# Reshaping a nanobody against a high-potential iron-sulfur protein

The target is a high-potential iron-sulfur protein from Betaproteobacteria: MQTSRRQFMIVAASLASSAALLSKESQAAEMLSESDPTAQTLGYKENATKVDKAKFPKYQAGEACDNCSLYQGKAGAANGPCPIYAGKLVAAKGWCNAYVKKA

The starting binder is a 120-residue nanobody: QVQLQESGGGLVQPGGSLRLSCTASESISSLRVIGWYRQISGKERELVARIIIIPDLEDYSDSVKGRFTITRDNTKNTVYLQMNSLKRGDTAVYYCNAVGVRRGRAQSIWGQGTQVTVSS

Backbone model:
């Protein structure tokens, strides 16, 4: 476990894994907004059933972030990080046009 | 494992231009995100520009919009960063970064970095 103290105004986390990575891990990850310009271009919806199928014909029923190869959220969590959005949190039941089915 | 090789850094006067290259050891079309971060001395790495591969979508930091352009050449497995109107504040080590999917998981890979110095 490695941590470094930064000159940022960061609320110190009391997590047992305190080390150099804590300054980044102690910041709450931002939830992706559907109004985000990249999210709008990719057709991101927090609820996959609301996807505009006419604009994004790739979408198939049953696809969601929680079964996407890019999704980094834990099983059962309501949301999790996605590298498409620079680590912002996406809804587990959401969808976007960057979707890659898990093998 | 994908490896990234940067080139094109160097010394340039303010107002000048450089083009950075990042060549991947595997097809860029198999990646999901590829682009550039930079580390200004004494600061954390920050995003400069990147391409989300499918659909092909460019994403730029505000500090470089209108001056930098990211492009790719799939036949050469190379991503380019054209840097115009360079300022002293652009001095940094520039790193290539890619995200791909291996065994169903996202995997982030970094190059070794190339120095860009803007000085008169």
């Amino acid at each position: 476990m490695q941590t470094s103290r930064r000159q940022f105004m960061i609320v110190a986390a009391s997590l047992a894994s305190s080390a150099a990575l804590l300054s980044k891990e102690s910041q709450a990850a931002e939830m992706l907004s559907e109004s985000d310009p990249t999210a709008q271009t990719l057709g991101y919806k927090e609820n996959a059933t609301k996807v505009d199928k006419a604009k994004f014909p790739k979408y198939q029923a049953g696809e969601a972030c929680d079964n996407c190869s890019l999704y980094q959220g834990k099983a059962g969590a309501a949301n999790g990080p996605c590298p498409i959005y620079a680590g912002k949190l996406v809804a587990a039941k959401g969808w976007c046009n960057a979707y890659v089915k898990k093998a | 494992q994908v490896q990234l090789q940067e080139s094109g850094g160097g010394l340039v006067q303010p107002g000048g231009s450089l083009r950075l290259s990042c060549t991947a050891s595997e097809s860029i079309s198999s990646l999901r995100v590829i682009g550039w971060y930079r580390q200004i001395s004494g600061k954390e790495r920050e995003l400069v520009a990147r391409i989300i591969i499918i659909p092909d979508l460019e994403d730029y930091s505000d500090s470089v919009k209108g001056r930098f352009t990211i492009t790719r050449d799939n036949t050469k497995n190379t991503v380019y960063l054209q840097m115009n109107s360079l300022k002293r504040g652009d001095t940094a080590v520039y790193y290539c970064n890619a995200v791909g999917v291996r065994r169903g998981r996202a995997q982030s890979i970094w190059g070794q970095g190339t120095q860009v110095t803007v000085s008169s």

The site combines the target's helical residues Thr38, Thr41 and Leu42 with loops carrying Ser69, Leu70, Pro83 to Ala86 and the C-terminal tail. Initially, the binder's CDR1 meets Leu70 and Ile84, CDR2 spans the helix and the Ile84 loop, and CDR3 covers Ser69, Leu70 and Pro83.

All structures and binding changes here are computed predictions, not measurements. Numbering is sequential along each chain and follows no antibody scheme. Each mutant is built from and compared with the reference, the best design so far.

## 1. Leu57Ser and Ala106Asn

Problem: What effect do Leu57Ser and Ala106Asn have on affinity?

Solution: Predicted affinity falls sharply. In the reference, binder Leu57 rests on target Thr41 and binder Ala106 on target Leu70, but the mutant cannot be placed reliably. Making both side chains polar may spoil that packing, though their effects cannot be separated.

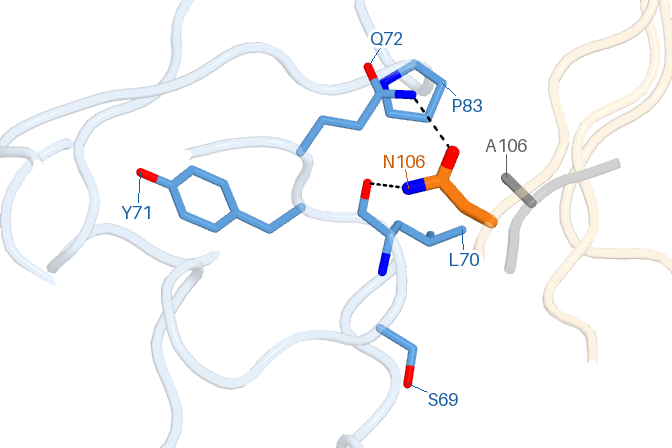
Ala106Asn near target Leu70, Gln72 and Pro83, with the old side chain gray, the new one orange and target residues blue. Each close-up shows one of several predicted models, with close polar atoms joined by dashes; the text follows the consensus of the predictions, so the two can differ.

## 2. Ile54Val and Gly104Leu

Problem: After Ile54Val and Gly104Leu, how well does the nanobody bind?

Solution: About as well as before, by prediction, so the reference stays. Binder position 54 trades a glancing contact with target Ala98 for one with Leu42. In a shifted pose, binder Leu104 makes backbone hydrogen bonds to target Ser69 and Ala103, without evident net benefit.

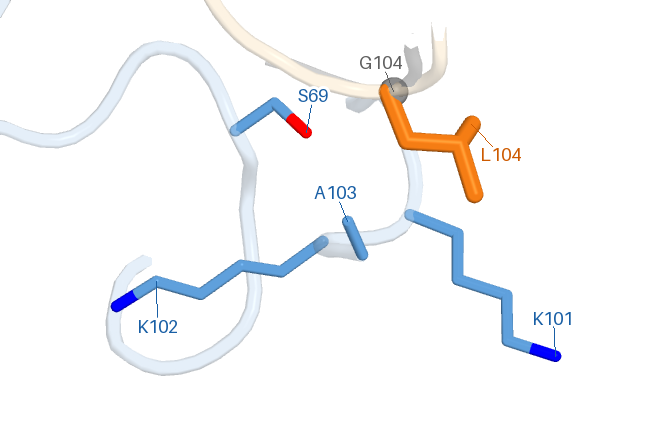
Gly104Leu near target Ser69 and Ala103, with the old binder overlaid on the new pose.

## 3. Ala106Met

Problem: Is the Ala106Met mutant likely to gain or lose affinity?

Solution: It is predicted to gain, and becomes the reference. Alanine reaches only target Leu70, whereas methionine also lies against Gln72 and Pro83. Its long, flexible side chain probably fills space that a methyl group leaves empty. Binder Gly104 also gains a backbone hydrogen bond with target Ala103.

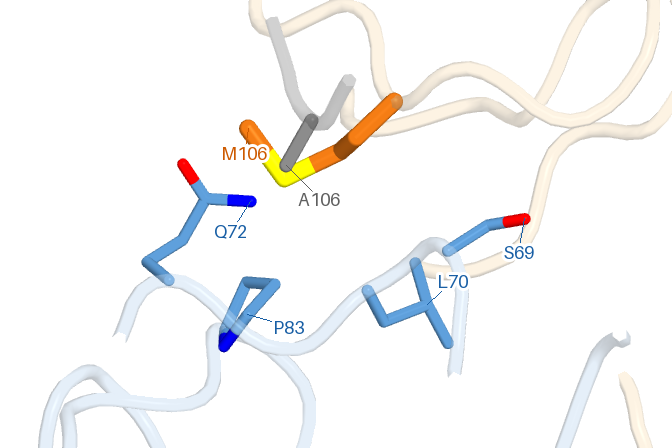
Ala106Met beside target Leu70, Gln72 and Pro83.

## 4. Ile52Tyr

Problem: Does Ile52Tyr reduce affinity?

Solution: Yes, predicted affinity drops steeply. Binder Ile52 only grazes target Thr38 and Ile84, yet tyrosine leaves no dependable binding pose. A light contact need not mean spare room, and the rigid ring may not fit.

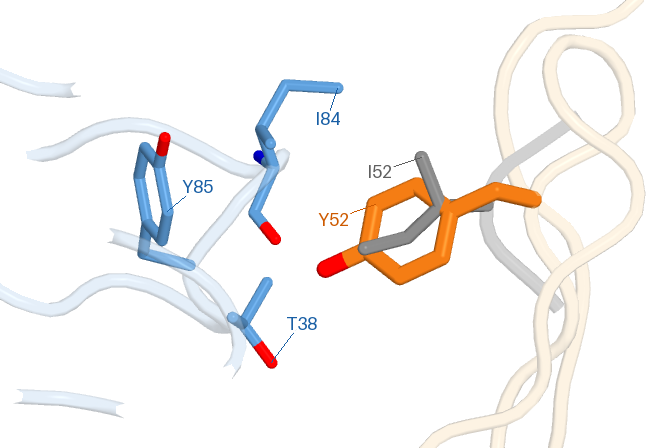
Ile52Tyr overlaid on the earlier pose, near target Thr38, Ile84 and Tyr85.

## 5. Asp59Leu and Arg103Val

Problem: Would you expect Asp59Leu and Arg103Val to help the binder engage?

Solution: No, they are predicted to hinder it. Binder Leu59 settles against target Thr38, which aspartate only brushes, while binder Val103 loses arginine's faint contact with the tail. The cost may lie elsewhere: binder Val33 stops packing against target Ile84, and binder Arg50 against target Tyr85 and Ala86.

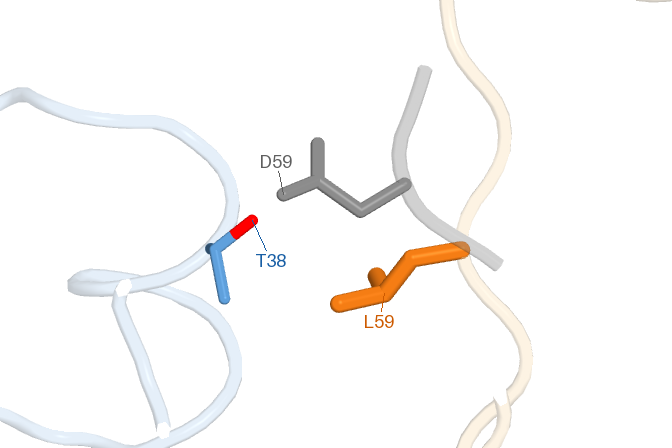
Asp59Leu beside target Thr38.

## 6. Asp59Ser and Gly104Glu

Problem: Could you tell me whether Asp59Ser with Gly104Glu gains or loses affinity against the reference?

Solution: It loses predicted affinity. Binder Glu104 forms a salt bridge with target Lys101 but lacks glycine's backbone bond to target Ala103. The pose shifts, binder Met106 leaves target Pro83, and binder Ser59 finds no lasting partner. The new charge pair apparently cannot offset these changes.

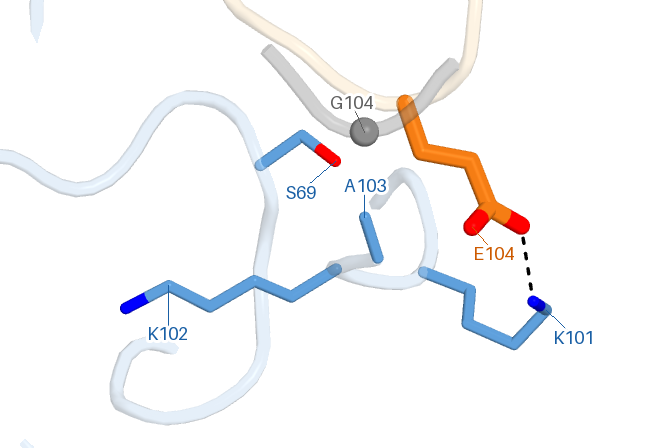
Gly104Glu near target Ser69, Lys101 and Ala103, with the old binder overlaid on the new pose.

## 7. Ile52Leu and Gly104Leu

Problem: How do Ile52Leu and Gly104Leu affect affinity?

Solution: No discernible effect is predicted, and neither is kept. Binder Leu52 skims target Thr38 and Ile84 as isoleucine does. Binder Leu104 retains the backbone bonds and lies along target Lys101 to Ala103. That gain may be cancelled as binder Val101 loses target Ser69 and binder Met106 loses target Pro83.

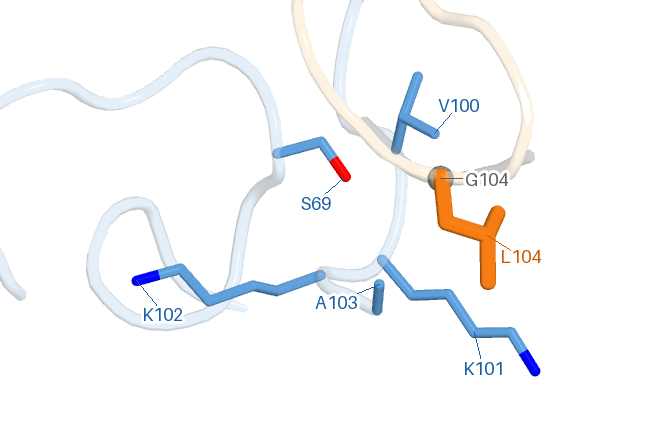
Gly104Leu near target Ser69 and Val100 to Ala103, with the old binder overlaid on the new pose.

## 8. Val33Ala and Val101Phe

Problem: After Val33Ala and Val101Phe, how well does the nanobody bind?

Solution: Far less well, by prediction. Binder Ala33 hardly reaches target Ile84, and binder Phe101 loses valine's hold on target Ser69 and Leu70. The pose shifts, creating other contacts but breaking binder Arg50's hydrogen bond to target Pro83. Alanine may be too small, phenylalanine too bulky, or both.

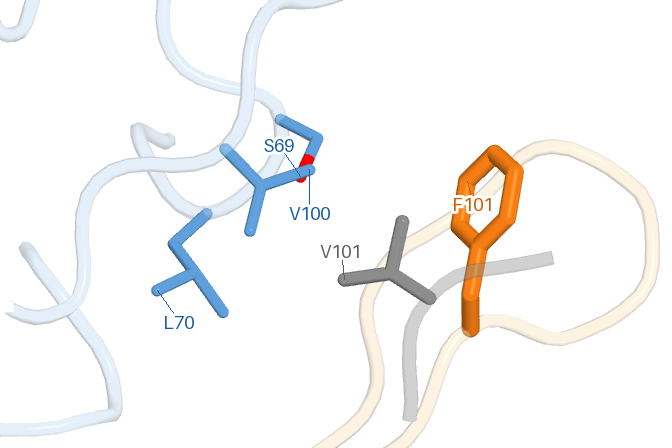
Val101Phe near target Ser69, Leu70 and Val100.

## 9. Arg50Lys and Ile52Pro

Problem: Is a mutant with Arg50Lys and Ile52Pro likely to gain or lose affinity?

Solution: A large loss is predicted, with no convincing pose. Binder Arg50 hydrogen-bonds to the backbone of target Pro83 and Ile84, and lysine keeps its charge but lacks its forked array of donors. Proline, replacing a light contact with target Thr38 and Ile84, may distort CDR2. Either could be responsible.

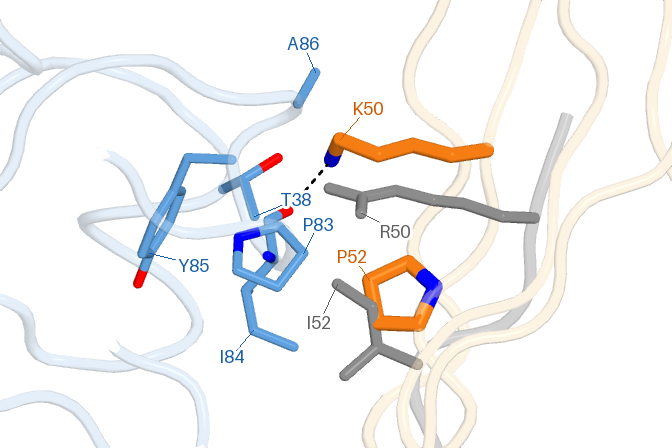
Arg50Lys and Ile52Pro near target Thr38 and Pro83 to Ala86.

## 10. Pro55Ala and Leu57Ile

Problem: Do Pro55Ala and Leu57Ile reduce affinity?

Solution: No, predicted affinity increases, and both join the reference. Binder Ala55 keeps proline's contact with target Leu42, while binder Ile57 covers target Thr38 as well as Thr41. Binder Ile54 now rests on target Ala98, although binder Met106 loses target Pro83. Together, the replacements may seat CDR2 more snugly.

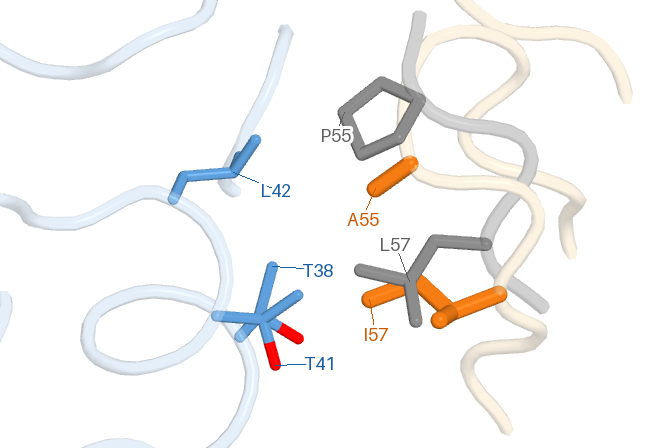
Pro55Ala and Leu57Ile beside target Thr38, Thr41 and Leu42.

## 11. Arg50Met

Problem: Would you expect Arg50Met to help the binder engage?

Solution: No, it is predicted to hinder engagement severely. Methionine's side chain cannot donate arginine's hydrogen bonds to target Pro83 and Ile84. The nanobody adopts a different pose, with its Met50 against target Asn97, which suggests that those bonds orient the whole binder.

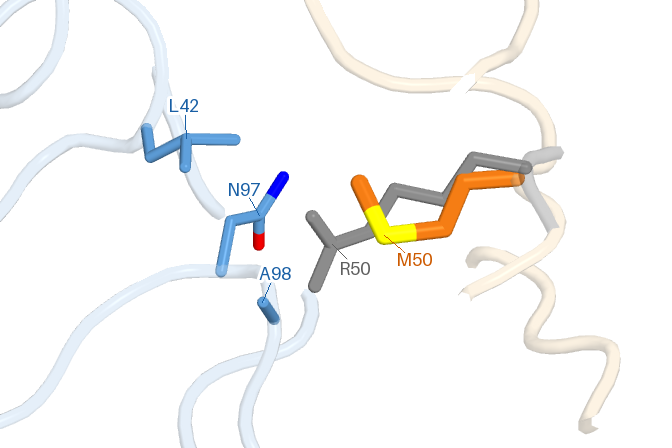
Arg50Met near target Leu42, Asn97 and Ala98, with the old binder overlaid on the new pose.

## 12. Arg32Glu and Val33Ile

Problem: Could you say whether Arg32Glu with Val33Ile gains or loses affinity against the reference?

Solution: It gains predicted affinity, and both are carried forward. Binder position 32 stays against target Leu70 despite the charge reversal. Binder Ile33 covers target Pro83 as well as Ile84, while binder Ile52 closes on Ile84 and binder Val99 leaves Pro83. Isoleucine's extra carbon plausibly improves the fit, but glutamate may contribute too.

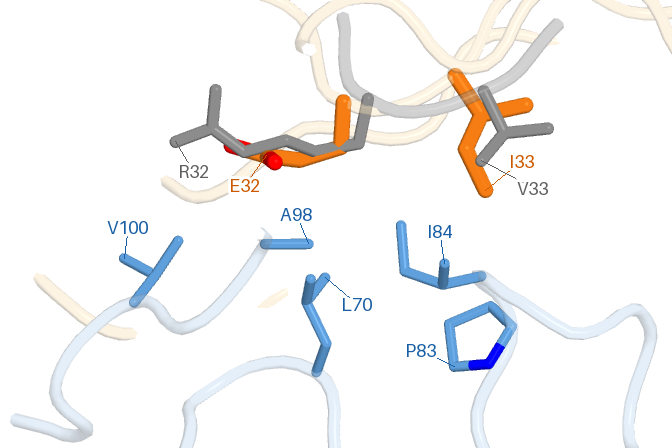
Arg32Glu and Val33Ile near target Leu70, Pro83 and Ile84.

## 13. Ile33Thr

Problem: What does Ile33Thr do to affinity?

Solution: Predicted affinity decreases greatly. Threonine loses isoleucine's contact with target Pro83 and scarcely meets Ile84. Shorter and carrying a hydroxyl group, it is probably a poor match for this nonpolar patch.

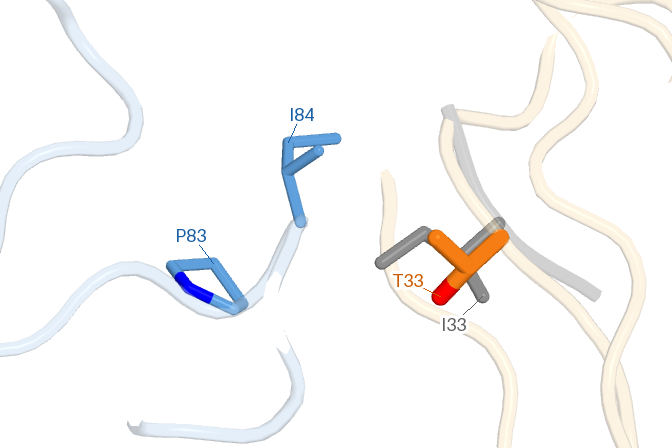
Ile33Thr beside target Pro83 and Ile84.

## 14. Ile57Leu and Val99Ile

Problem: After Ile57Leu and Val99Ile, how well does the nanobody bind?

Solution: Modelled binding is much as before, so the reference stands. Binder Leu57 covers target Thr38 and Thr41 just as isoleucine does. Binder Ile99 adds only a faint touch on target Pro83 to an equally faint one on Leu70.

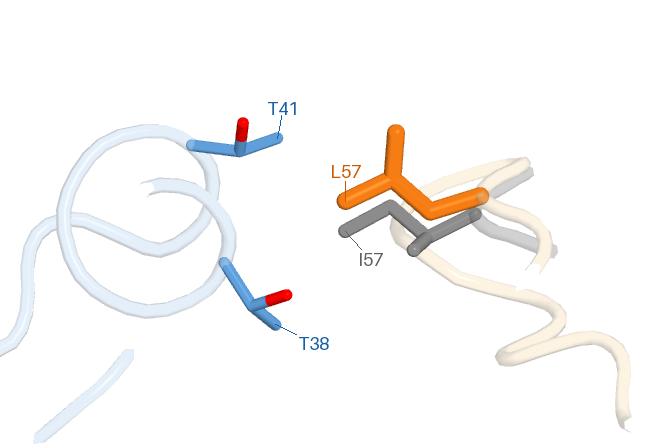
Ile57Leu beside target Thr38 and Thr41.

## 15. Ile57Leu and Ser108Asn

Problem: Is a mutant with Ile57Leu and Ser108Asn likely to gain or lose affinity?

Solution: Likely neither, as predicted affinity holds, and the reference is unchanged. Leucine preserves the packing against target Thr38 and Thr41. Binder position 108 makes no lasting target contact as either serine or asparagine.

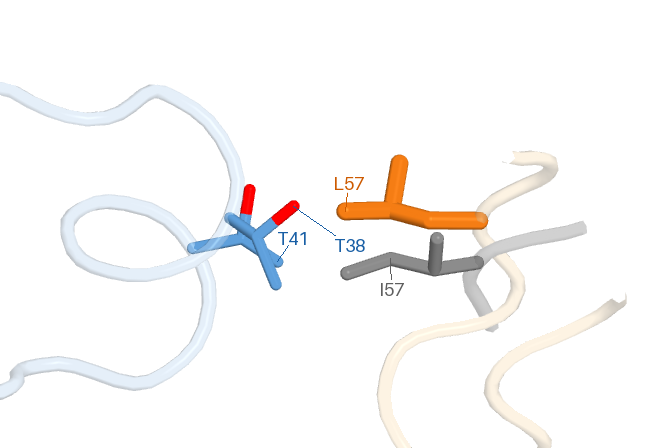
Ile57Leu with target Thr38 and Thr41.

## 16. Val99Ile

Problem: Does Val99Ile alone reduce affinity?

Solution: No, computed affinity seems steady, and valine stays. Although the pose shifts, either side chain merely brushes target Leu70, so the extra carbon appears to add little.

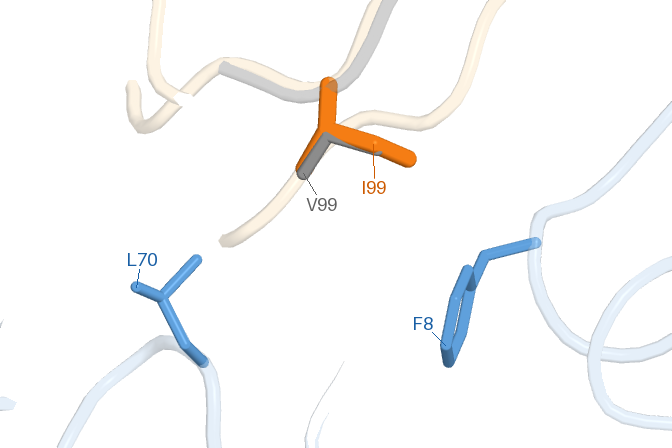
Val99Ile with target Phe8 and Leu70, with the old binder overlaid on the new pose.

## 17. Ile33Arg and Arg103His

Problem: Would you expect Ile33Arg and Arg103His to help the binder engage?

Solution: No, predicted engagement is far poorer, and no reliable pose emerges. In the reference, binder Ile33 sits on target Pro83 and Ile84, while binder Arg103 only grazes the tail. A long, charged side chain on that nonpolar patch is the likelier cause, though histidine cannot be excluded.

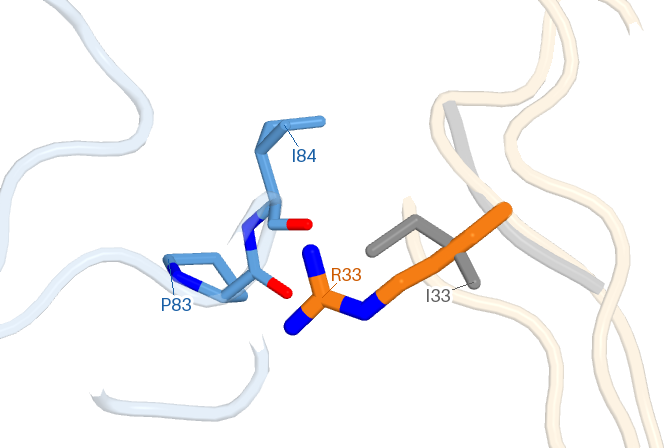
Ile33Arg overlaid on the earlier pose, beside target Pro83 and Ile84.

## 18. Ile57Leu and Gly100Leu

Problem: Could you tell me whether Ile57Leu with Gly100Leu gains or loses affinity?

Solution: Neither gain nor loss is predicted, and the pair is not kept. Binder Leu57 again covers target Thr38 and Thr41. Binder Leu100, like glycine, has no stable target contact, so its added hydrophobic surface seems to go unused.

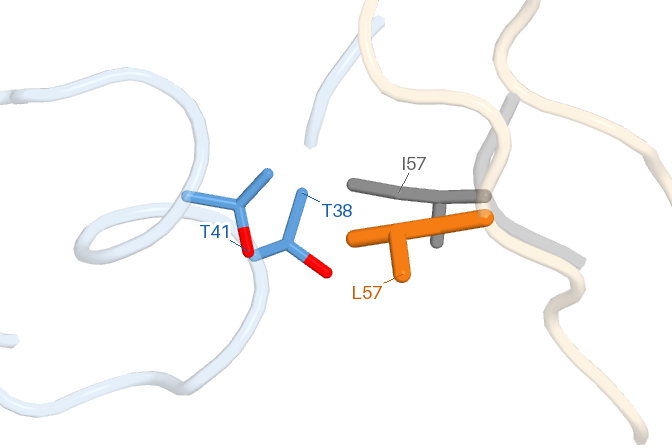
Ile57Leu next to target Thr38 and Thr41.

## 19. Ile52His and Ile57Phe

Problem: What effect do Ile52His and Ile57Phe have on affinity?

Solution: Predicted affinity falls sharply. In the reference, binder Ile52 meets target Ile84 and binder Ile57 meets target Thr38 and Thr41, whereas the mutant's placement is uncertain. Flat rings may fit poorly where branched chains sit, echoing Ile52Tyr, but neither replacement is tested alone.

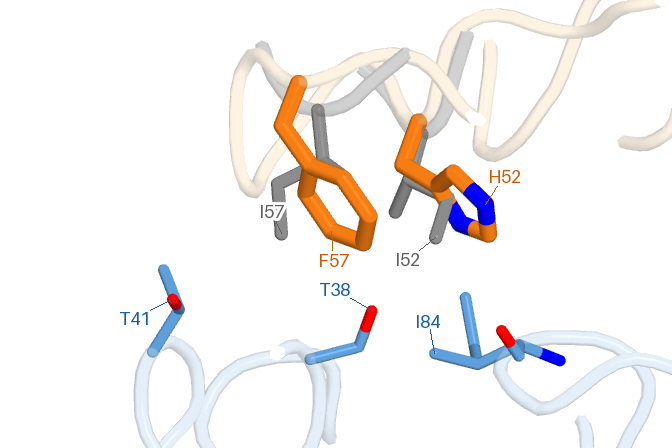
Ile52His and Ile57Phe overlaid on the earlier pose, near target Thr38, Thr41 and Ile84.

## What this target wants

The best design overall is mutant 12: QVQLQESGGGLVQPGGSLRLSCTASESISSLEIIGWYRQISGKERELVARIIIIADIEDYSDSVKGRFTITRDNTKNTVYLQMNSLKRGDTAVYYCNAVGVRRGRMQSIWGQGTQVTVSS

It carries Arg32Glu, Val33Ile, Pro55Ala, Leu57Ile and Ala106Met. Its interface is confidently modelled, and its predicted binding is far better than the starting design's.

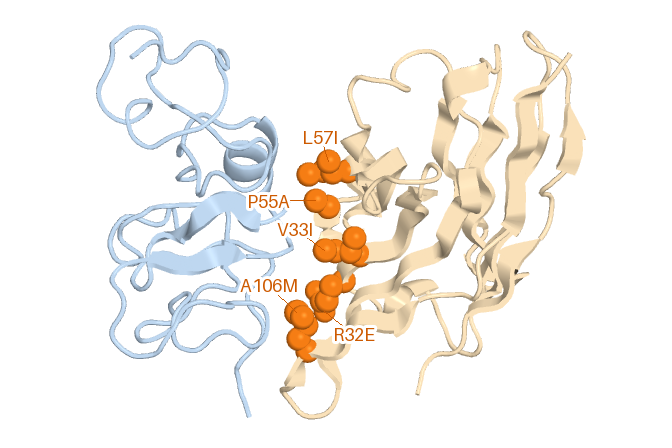
The final complex, with the target pale blue, the binder pale orange and side chains that differ from the start as orange spheres.

The predictions favor a largely aliphatic surface, positioned by hydrogen bonds to the target's backbone. Binder Arg50 supplies those bonds to target Pro83 and Ile84, and the backbone of binder Gly104 bonds to target Ser69 and Ala103.

Around these anchors, they favor isoleucine at binder position 33 over target Pro83 and Ile84, and methionine at 106 against target Leu70 and Gln72. Binder Glu32 and Val101 also cover Leu70. Isoleucine or leucine serves at binder position 52, near target Ile84, and at 57, against the helical threonines, while binder Ala55 suffices for target Leu42.

They argue against removing binder Arg50, placing small, polar or charged residues at 33, and introducing rings at 52. Evidence against serine or phenylalanine at 57, phenylalanine at 101 and asparagine at 106 comes only from paired replacements. Extra contacts from binder positions 59 and 104 bring no predicted gain in the combinations tried, so the fit around target Leu70, Pro83 and Ile84 appears to come first.